# Antibody mutations against a NifU family protein

Target, a NifU family protein from Ignisphaera: MYRDNKFKLSYNEIKKALSNAEELYNRYRSPEAISKVVKVDGDKITVLFEGHFCKSCGVNDWIEDFKYILSDIGIEAEIIDIIEPSDVDAFWRIGVFKLKNIIYNKR

Starting antibody Fv, numbered sequentially along each chain: VH: QVQLQQSGPRLVRPSQTLSLTCAISGDSVTNDDYAWSWIRQSPSRGLEWLGRTRYSSKWKDDYAVSVKSRITVNPDTSRNQFTLQLNSVTPEDTALYYCARTPQYIVFTDPSIEYWGQGTLVTVSS VL: QSALTQPASVSGSPGQSITISCTGTSSDIGAGLGVSWYQQHPDKAPKVLLYEVSKRPSGVSSRFSGSKSGNTASLTISGLQAEDQADYHCSSLSVSLKYVFGGGTKLTVL

Co-folded model of the target and the binder:
């Protein structure tokens, strides 16, 4: 018996949920890392991460923490890509997350 | 229909503060799908995004590195407008200034800038 | 100067095709959040021609097309017409969520 269900969220519901996740992440991870959700497209979200964590060990763990923040508010996701800058002086990463239990429709 | 109407002085002396206002009709400055930006245009630099103010649970601002130490963009919810203040201007700040509505987050996939003010040519000169 | 590099000028005759390049960094173009192109006639604000590299807003002629390869985006205008004489600006939303622009290209139709 499958128990995997996807929930359709309205445009405003997904915006509010992702804003909450962003604020929670930043509460616990700043100033070392600051997250910002920059794109939502179907079942994928793109999150920008900025900070000095980029020059430390375990960069992927800092990005993966956003997945755990999402899980705490009821959103299951997986990391499907991590994009790195080509510039040596850049202090950012992009995480692309695929949402597993939620779909939203554009307005 | 969204319209952006600019006002403010066209001549500013060096070391003074450049101030411009952008009045919004057809939308709200608190619309959290968008941010409210200032962009300038000069022969030497072309178009240059200066910064924005945006509402997302609270007011947030983002500024270009080149002007970050001198710029402030403020919303005015009671008048449905936003302002540019650029401190300590020099003749290099002489430009055609535009306000614009820009996407806040790409909650949709279109980052383009569809609505611009009419432009204000500001001359910084003694 | 400008964050993105465009040729300063380009020219063509009616009916020809021309291409304007726009080159930046991986932060600005390659991994950026979308390239847009603007047409600007004298004394007017820029008008969107293309967004998300190659998409046309309603009302924009199919003569305008766009592409991106690596850190370079291109605008192609086919079937050049006199009214295409204008300045053309490329723009991108950088990964930093800040807009960057090219220096602009003056197109002359001979």
């Amino acid at each position: 018996m499958y128990r995997d269900n996807k929930f359709k969220l309205s445009y405003n519901e997904i915006k509010k949920a992702l804003s909450n996740a962003e604020e929670l992440y930043n509460r616990y991870r700043s100033p070392e890392a600051i997250s910002k959700v920059v794109k939502v497209d179907g079942d994928k979200i793109t999150v920008l991460f900025e900070g000095h964590f980029c020059k430390s060990c375990g960069v992927n763990d800092w990005i993966e923490d956003f997945k755990y923040i999402l899980s705490d508010i009821g959103i299951e996701a997986e990391i499907i890509d991590i994009i790195e800058p080509s510039d040596v002086d850049a202090f950012w990463r992009i995480g692309v997350f695929k949402l597993k239990n939620i779909i939203y429709n554009k307005r | 229909q969204v319209q952006l109407q600019q006002s403010g002085p066209r001549l500013v002396r060096p070391s003074q503060t450049l101030s411009l206002t952008c009045a919004i009709s057809g939308d709200s400055v608190t619309n959290d799908d968008y941010a409210w930006s200032w962009i300038r245009q000069s022969p030497s630099r072309g178009l240059e995004w200066l910064g924005r103010t945006r509402y997302s649970s609270k007011w947030k601002d983002d500024y270009a590195v080149s002007v970050k130490s001198r710029i402030t963009v403020n919303p005015d919810t009671s008048r449905n407008q936003f302002t540019l203040q650029l401190n300590s201007v020099t003749p290099e700040d002489t430009a055609l200034y535009y306000c614009a509505r820009t996407p806040q987050y790409i909650v949709f996939t279109d980052p383009s800038i569809e609505y611009w003010g009419q432009g204000t040519l500001v001359t910084v000169s003694s | 100067q400008s964050a993105l590099t465009q040729p300063a000028s380009v020219s063509g005759s009616p009916g020809q095709s021309i291409t304007i390049s726009c080159t930046g960094t991986s932060s600005d173009i390659g991994a950026g959040l979308g390239v847009s192109w603007y047409q600007q006639h004298p004394d007017k604000a820029p008008k969107v021609l293309l967004y998300e590299v190659s998409k046309r807003p309603s009302g924009v002629s199919s003569r305008f097309s766009g592409s991106k390869s690596g850190n370079t985006a291109s605008l192609t205008i086919s079937g050049l017409q006199a009214e295409d004489q204008a300045d053309y600006h490329c723009s991108s939303l950088s990964v930093s969520l800040k807009y960057v622009f090219g220096g602009g290209t003056k197109l002359t139709v001979l």

Every structure and effect described here was predicted by computation, and none was measured.

## VH tyrosine 105 to asparagine and valine 107 to isoleucine

This pair of mutations was expected to reduce affinity relative to the starting design. In CDR-H3, Tyr105 had hydrogen-bonded to target Glu22, and Val107 had rested against target Tyr11. The candidate could not be placed reliably on the target, so its contacts offered no explanation.

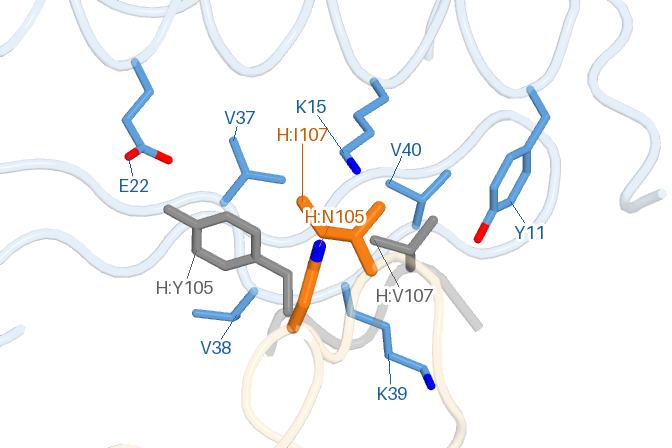
VH tyrosine 105 to asparagine and valine 107 to isoleucine, with old side chains gray, new ones orange and target residues, including Tyr11 and Glu22, blue. Here and below, any dashes link polar atoms that lie close in one sampled model; the description keeps to bonds found in a majority of the models.

## VH tyrosine 105 to glutamine

Glutamine here was expected to leave affinity about unchanged, and the starting design stayed. The hydrogen bond to target Glu22 disappeared, Gln105 found no lasting partner, and VL Glu52 came near the similarly charged target Asp41. The tyrosine's hydrogen bond therefore seemed dispensable.

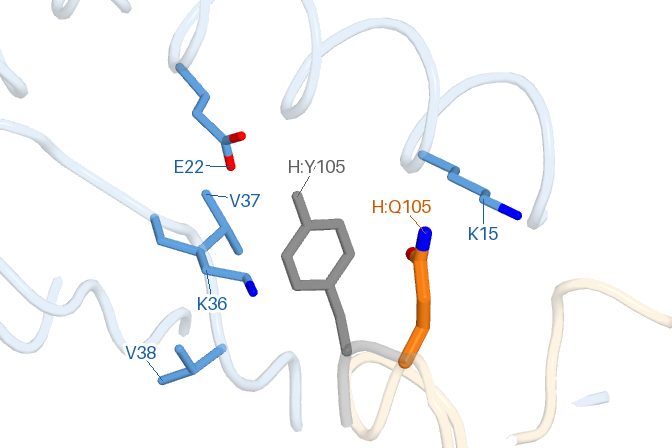
VH tyrosine 105 to glutamine, near target Glu22, Lys36 and Val38.

## VH serine 56 to lysine

Lysine at this CDR-H2 position was expected to enhance affinity, making the candidate the best design so far. Ser56 had lacked any stable target contact, whereas the longer, positive lysine formed a salt bridge with target Glu22. VL Glu52 also paired with target Lys39, so either charge interaction may have helped.

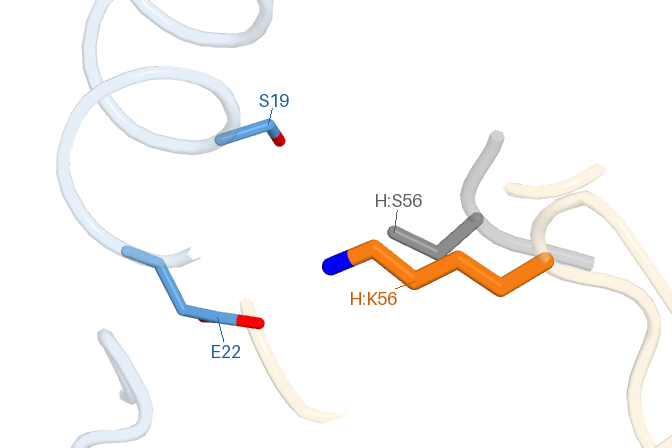
VH serine 56 to lysine, with target Ser19 and Glu22.

## VH isoleucine 106 to valine and threonine 109 to proline

No appreciable change in affinity was expected from these CDR-H3 mutations, and neither was kept. Val106 lay against target Val37, as isoleucine had. Thr109 had touched and hydrogen-bonded to target Lys106, and proline gave up that interaction, suggesting that it contributed little or that its loss was offset.

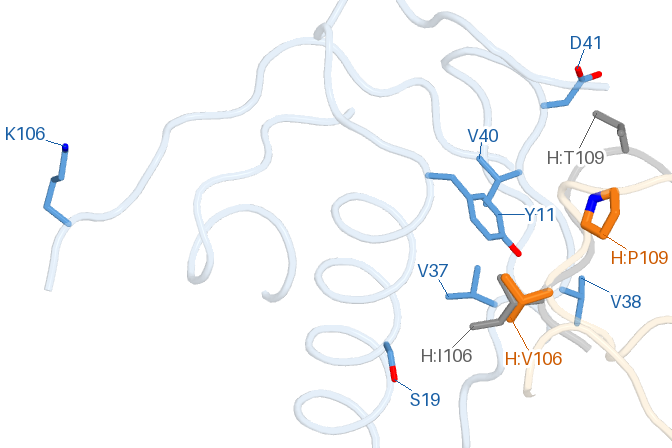
VH isoleucine 106 to valine and threonine 109 to proline, near target Val37 and Lys106.

## VH aspartate 33 to glutamine and VL valine 95 to tryptophan

Together, these mutations were expected to reduce affinity greatly. Asp33 in CDR-H1 had formed a salt bridge with target Lys15 while packing against and hydrogen-bonding to target Tyr11. Val95 in CDR-L3 had nestled against target Trp92 and Ile94. No dependable binding arrangement emerged, and lost charge, added bulk or both could have been responsible.

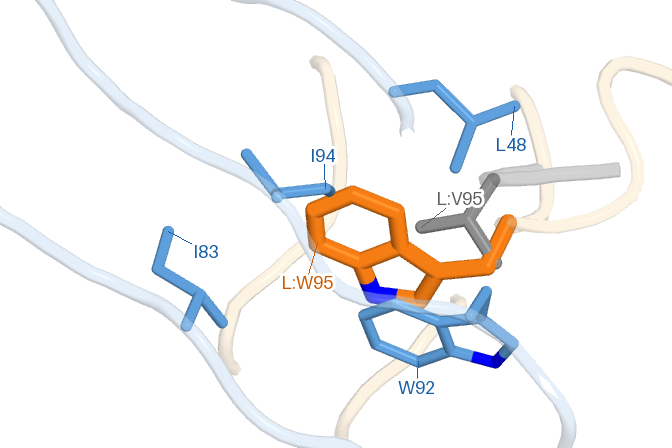
VL valine 95 to tryptophan, overlaid on the earlier design's pose, with target Leu48, Trp92 and Ile94.

## VL leucine 97 to lysine

This single mutation was expected to reduce affinity sharply. Leu97 in CDR-L3 had packed against target Val38 and Leu48, and with lysine the antibody's placement became uncertain. That hydrophobic patch probably could not repay the cost of stripping water from a charged group.

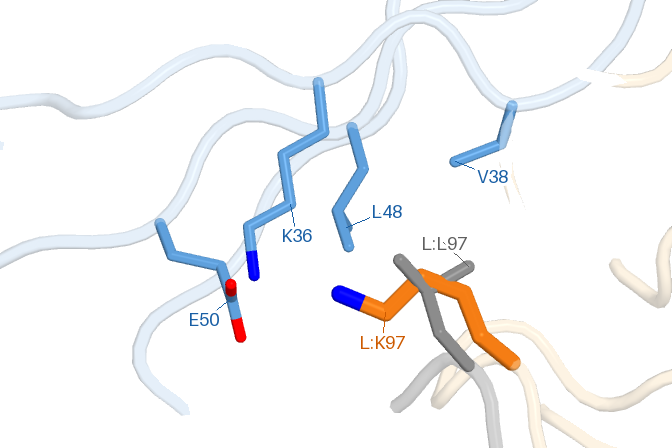
VL leucine 97 to lysine, beside target Val38 and Leu48.

## VH tyrosine 105 to tryptophan and VL alanine 31 to leucine

A large reduction in affinity was expected for this candidate. VH Tyr105 had lain against target Lys36 and Val38 and hydrogen-bonded to target Glu22, while Ala31 in CDR-L1 had touched target Trp92. Both replacements were larger, making crowding plausible, but the modelled complex was too uncertain to show it.

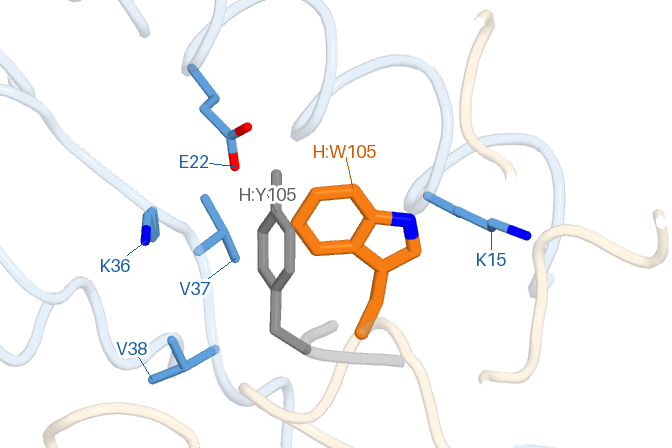
VH tyrosine 105 to tryptophan, overlaid on the earlier design's pose, with target Glu22, Lys36 and Val38.

## VH aspartate 33 to tyrosine

On its own, this mutation was expected to reduce affinity greatly. Tyrosine removed the charge that had paired with target Lys15 and put a bulky ring where aspartate had fitted against target Tyr11. No trustworthy pose resulted, but the isolated change suggested that a compact acidic residue mattered here.

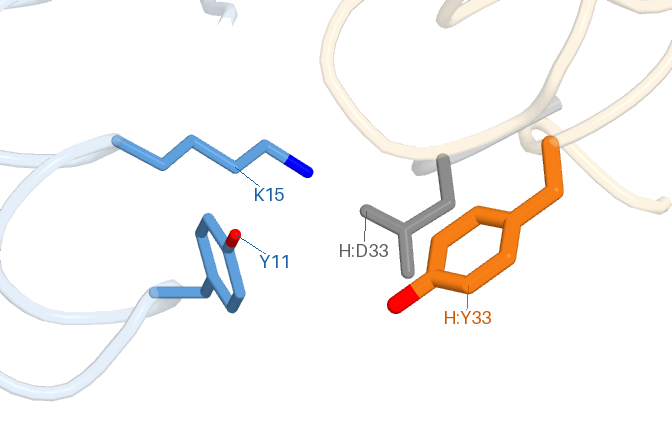
VH aspartate 33 to tyrosine, with target Tyr11 and Lys15.

## VH aspartate 32 to tryptophan and tyrosine 105 to valine

This combination was expected to reduce affinity. In CDR-H1, Trp32 exchanged aspartate's salt bridge to target Lys15 for packing against target Lys16. VH Val105 lost the hydrogen bond to target Glu22 and only grazed the strand from Lys36 to Val38. The earlier tolerance of glutamine at VH 105 hinted that the salt bridge was the costlier loss, though neither mutation was tried alone.

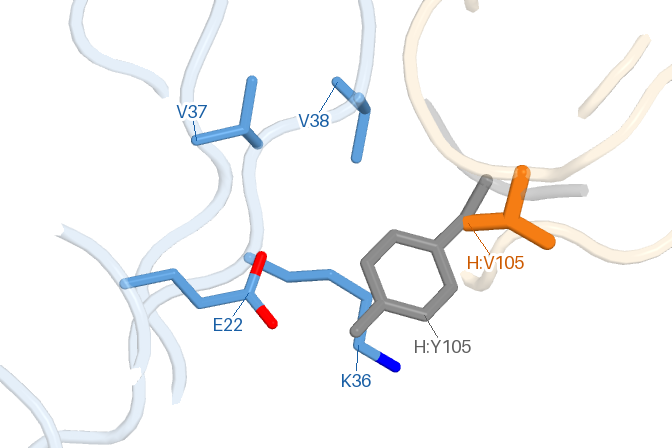
VH tyrosine 105 to valine, near target Glu22, Lys36, Val37 and Val38.

## VL alanine 31 to valine

Valine here was expected to reduce affinity, so the VH Lys56 candidate remained the best design so far. VL Val31 kept alanine's contact with target Trp92 and also reached target Ile83, but the salt bridge between VH Lys56 and target Glu22 disappeared. Extra local packing may have come at the expense of the fit elsewhere.

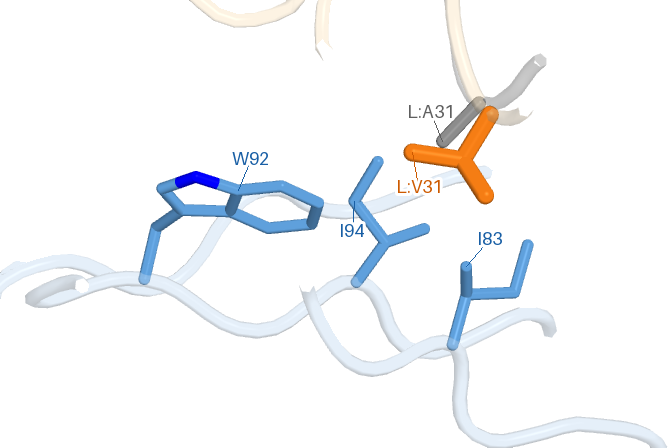
VL alanine 31 to valine, beside target Ile83, Trp92 and Ile94.

## VH arginine 54 to tyrosine and aspartate 110 to proline

These mutations were expected to enhance affinity, and both were carried forward. Neither position held a lasting target contact before or after, and VL Val95 lost its packing against target Ile94, so the contacts did not explain the gain. Proline may have stiffened CDR-H3, or removing arginine from CDR-H2 may have eased repulsion from the target's lysines.

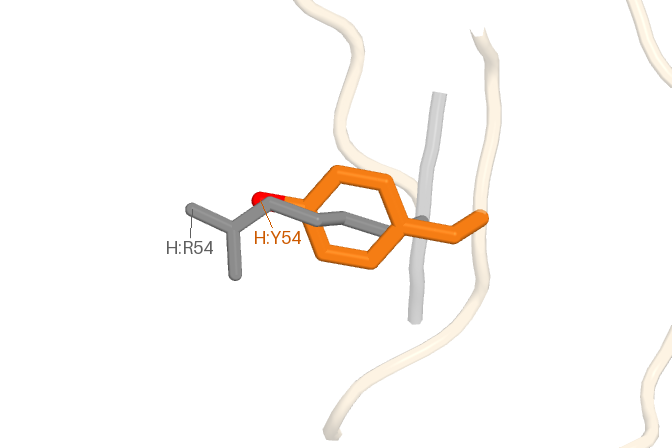
VH arginine 54 to tyrosine, with no target residue close enough to be drawn.

## VL alanine 31 to glutamate and valine 95 to aspartate

Greatly reduced affinity was expected from this acidic pair. VL Ala31 had touched target Trp92, and VL Val95 had sat against target Leu48 and Trp92. The candidate had no convincing placement, probably because carboxylates suited this nonpolar surface poorly, although the two effects could not be separated.

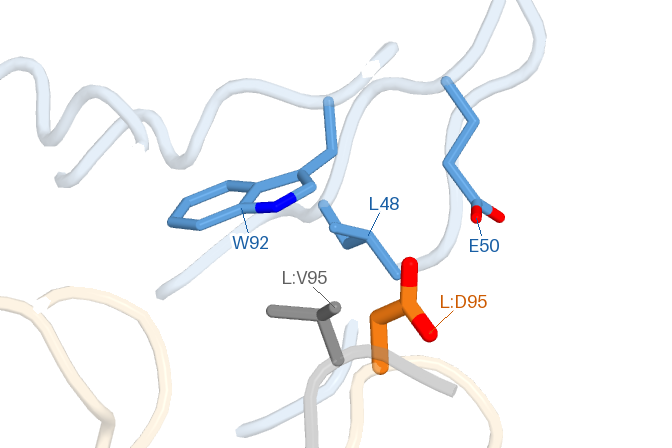
VL valine 95 to aspartate, overlaid on the earlier design's pose, with target Leu48, Glu50 and Trp92.

## VH isoleucine 106 to glycine and phenylalanine 108 to isoleucine

This CDR-H3 pair was expected to enhance affinity and joined the best design so far. Where Ile106 had packed against target Val37, Gly106 made backbone-to-backbone hydrogen bonds with target Val37 and Val38. VH Ile108 kept phenylalanine's contacts with target Tyr11 and Val40, gave up Ile14 and Lys15, and reached Tyr104.

Elsewhere, VH Tyr105 settled against target Val38, and VL Gly32 and Leu33 gained backbone hydrogen bonds to target Lys39. Smaller side chains may have let the loop lie closer along the target strand, but neither mutation could be credited alone.

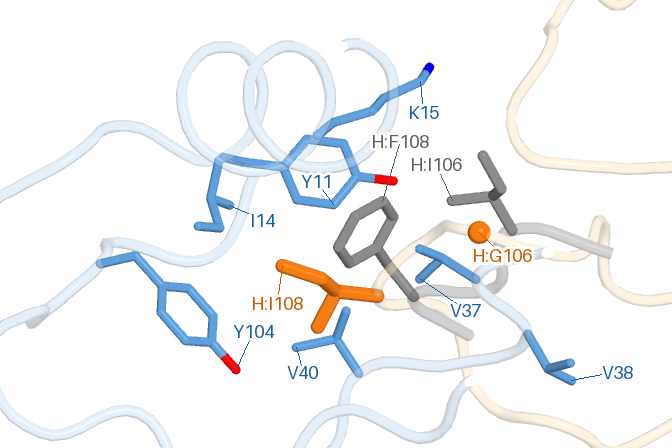
VH isoleucine 106 to glycine and phenylalanine 108 to isoleucine, with target Tyr11, Val37, Val38, Val40 and Tyr104.

## VH tyrosine 34 to asparagine and VL leucine 97 to tyrosine

These mutations were expected to reduce affinity severely. VH position 34 had no stable target contact with either side chain, while VL Tyr97 kept leucine's contact with target Val38 but lost Leu48. The antibody shifted, breaking the backbone bond from VH Gly106 to target Val38 and the packing of VH Asp33 on target Tyr11. New contacts, including VL Val95 with target Ile94, apparently did not compensate. As with lysine earlier, losing leucine's fit was a plausible cause, though the VH mutation may have contributed.

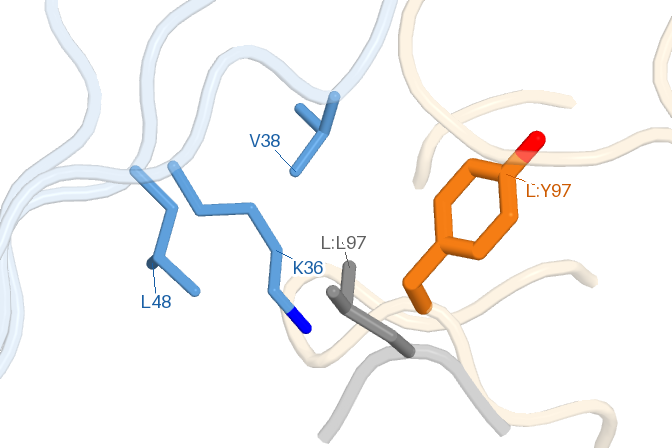
VL leucine 97 to tyrosine, beside target Lys36, Val38 and Leu48.

## VH aspartate 33 to leucine and VL alanine 31 to valine

A steep reduction in affinity was expected here. VH Leu33 touched target Tyr11 and Lys15 but could supply neither aspartate's hydrogen bond nor its salt bridge. VL Val31 met target Ile83 instead of Trp92, and VL Ser26 lost its hold on target Pro85 and Ser86, although VH Lys56 regained its bridge to target Glu22. The valine alone had done less harm in an earlier design, suggesting that losing aspartate added to the damage.

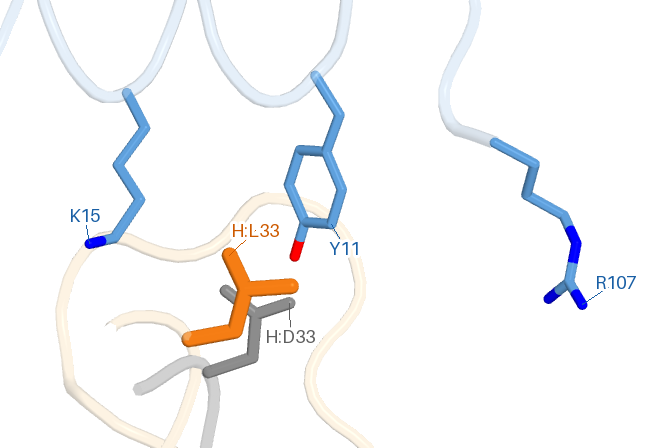
VH aspartate 33 to leucine, with target Tyr11, Lys15 and Arg107.

## The final design

The best design overall carried five mutations, all in VH: arginine 54 to tyrosine, serine 56 to lysine, isoleucine 106 to glycine, phenylalanine 108 to isoleucine and aspartate 110 to proline. Together they were expected to enhance affinity greatly over the start, and the interface was modelled with confidence.

Final sequence: VH: QVQLQQSGPRLVRPSQTLSLTCAISGDSVTNDDYAWSWIRQSPSRGLEWLGRTYYKSKWKDDYAVSVKSRITVNPDTSRNQFTLQLNSVTPEDTALYYCARTPQYGVITPPSIEYWGQGTLVTVSS VL: QSALTQPASVSGSPGQSITISCTGTSSDIGAGLGVSWYQQHPDKAPKVLLYEVSKRPSGVSSRFSGSKSGNTASLTISGLQAEDQADYHCSSLSVSLKYVFGGGTKLTVL

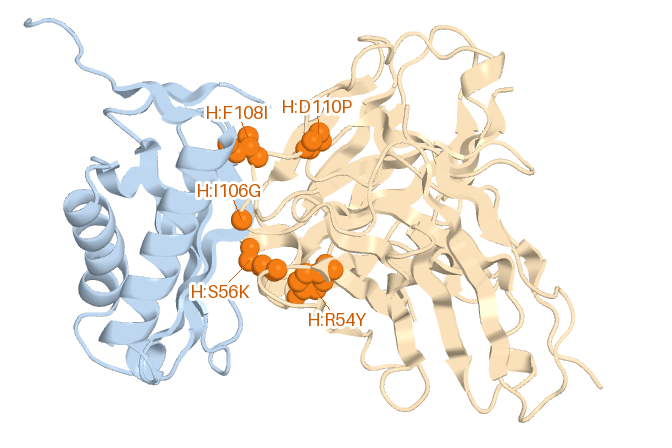
The whole final complex, with the target pale blue, the antibody pale orange and side chains that differ from the start as orange spheres.

## What the predictions favored

At the target helix bearing Tyr11 and Lys15, the predictions favored aspartate at VH 33 and, less certainly, VH 32. Along target Val37 to Val40, they favored VH Gly106 together with Ile108, combining backbone hydrogen bonds with hydrophobic packing. The nonpolar surface of target Val38, Leu48 and Trp92 suited modest aliphatic side chains: VL Ala31, Val95 and Leu97. Nearby, VL Glu52 and Lys55 paired with target Lys39 and Asp41, respectively, though neither was varied.

VH Lys56 was also favored, although its salt bridge was absent from the final model, as was any direct contact from the favored pair of VH Tyr54 and Pro110. The changes to avoid were removing the acidic residues facing target Lys15 and adding charge or bulk at VL 31, 95 or 97, with the evidence for VH 32 and VL 95 resting only on paired mutations.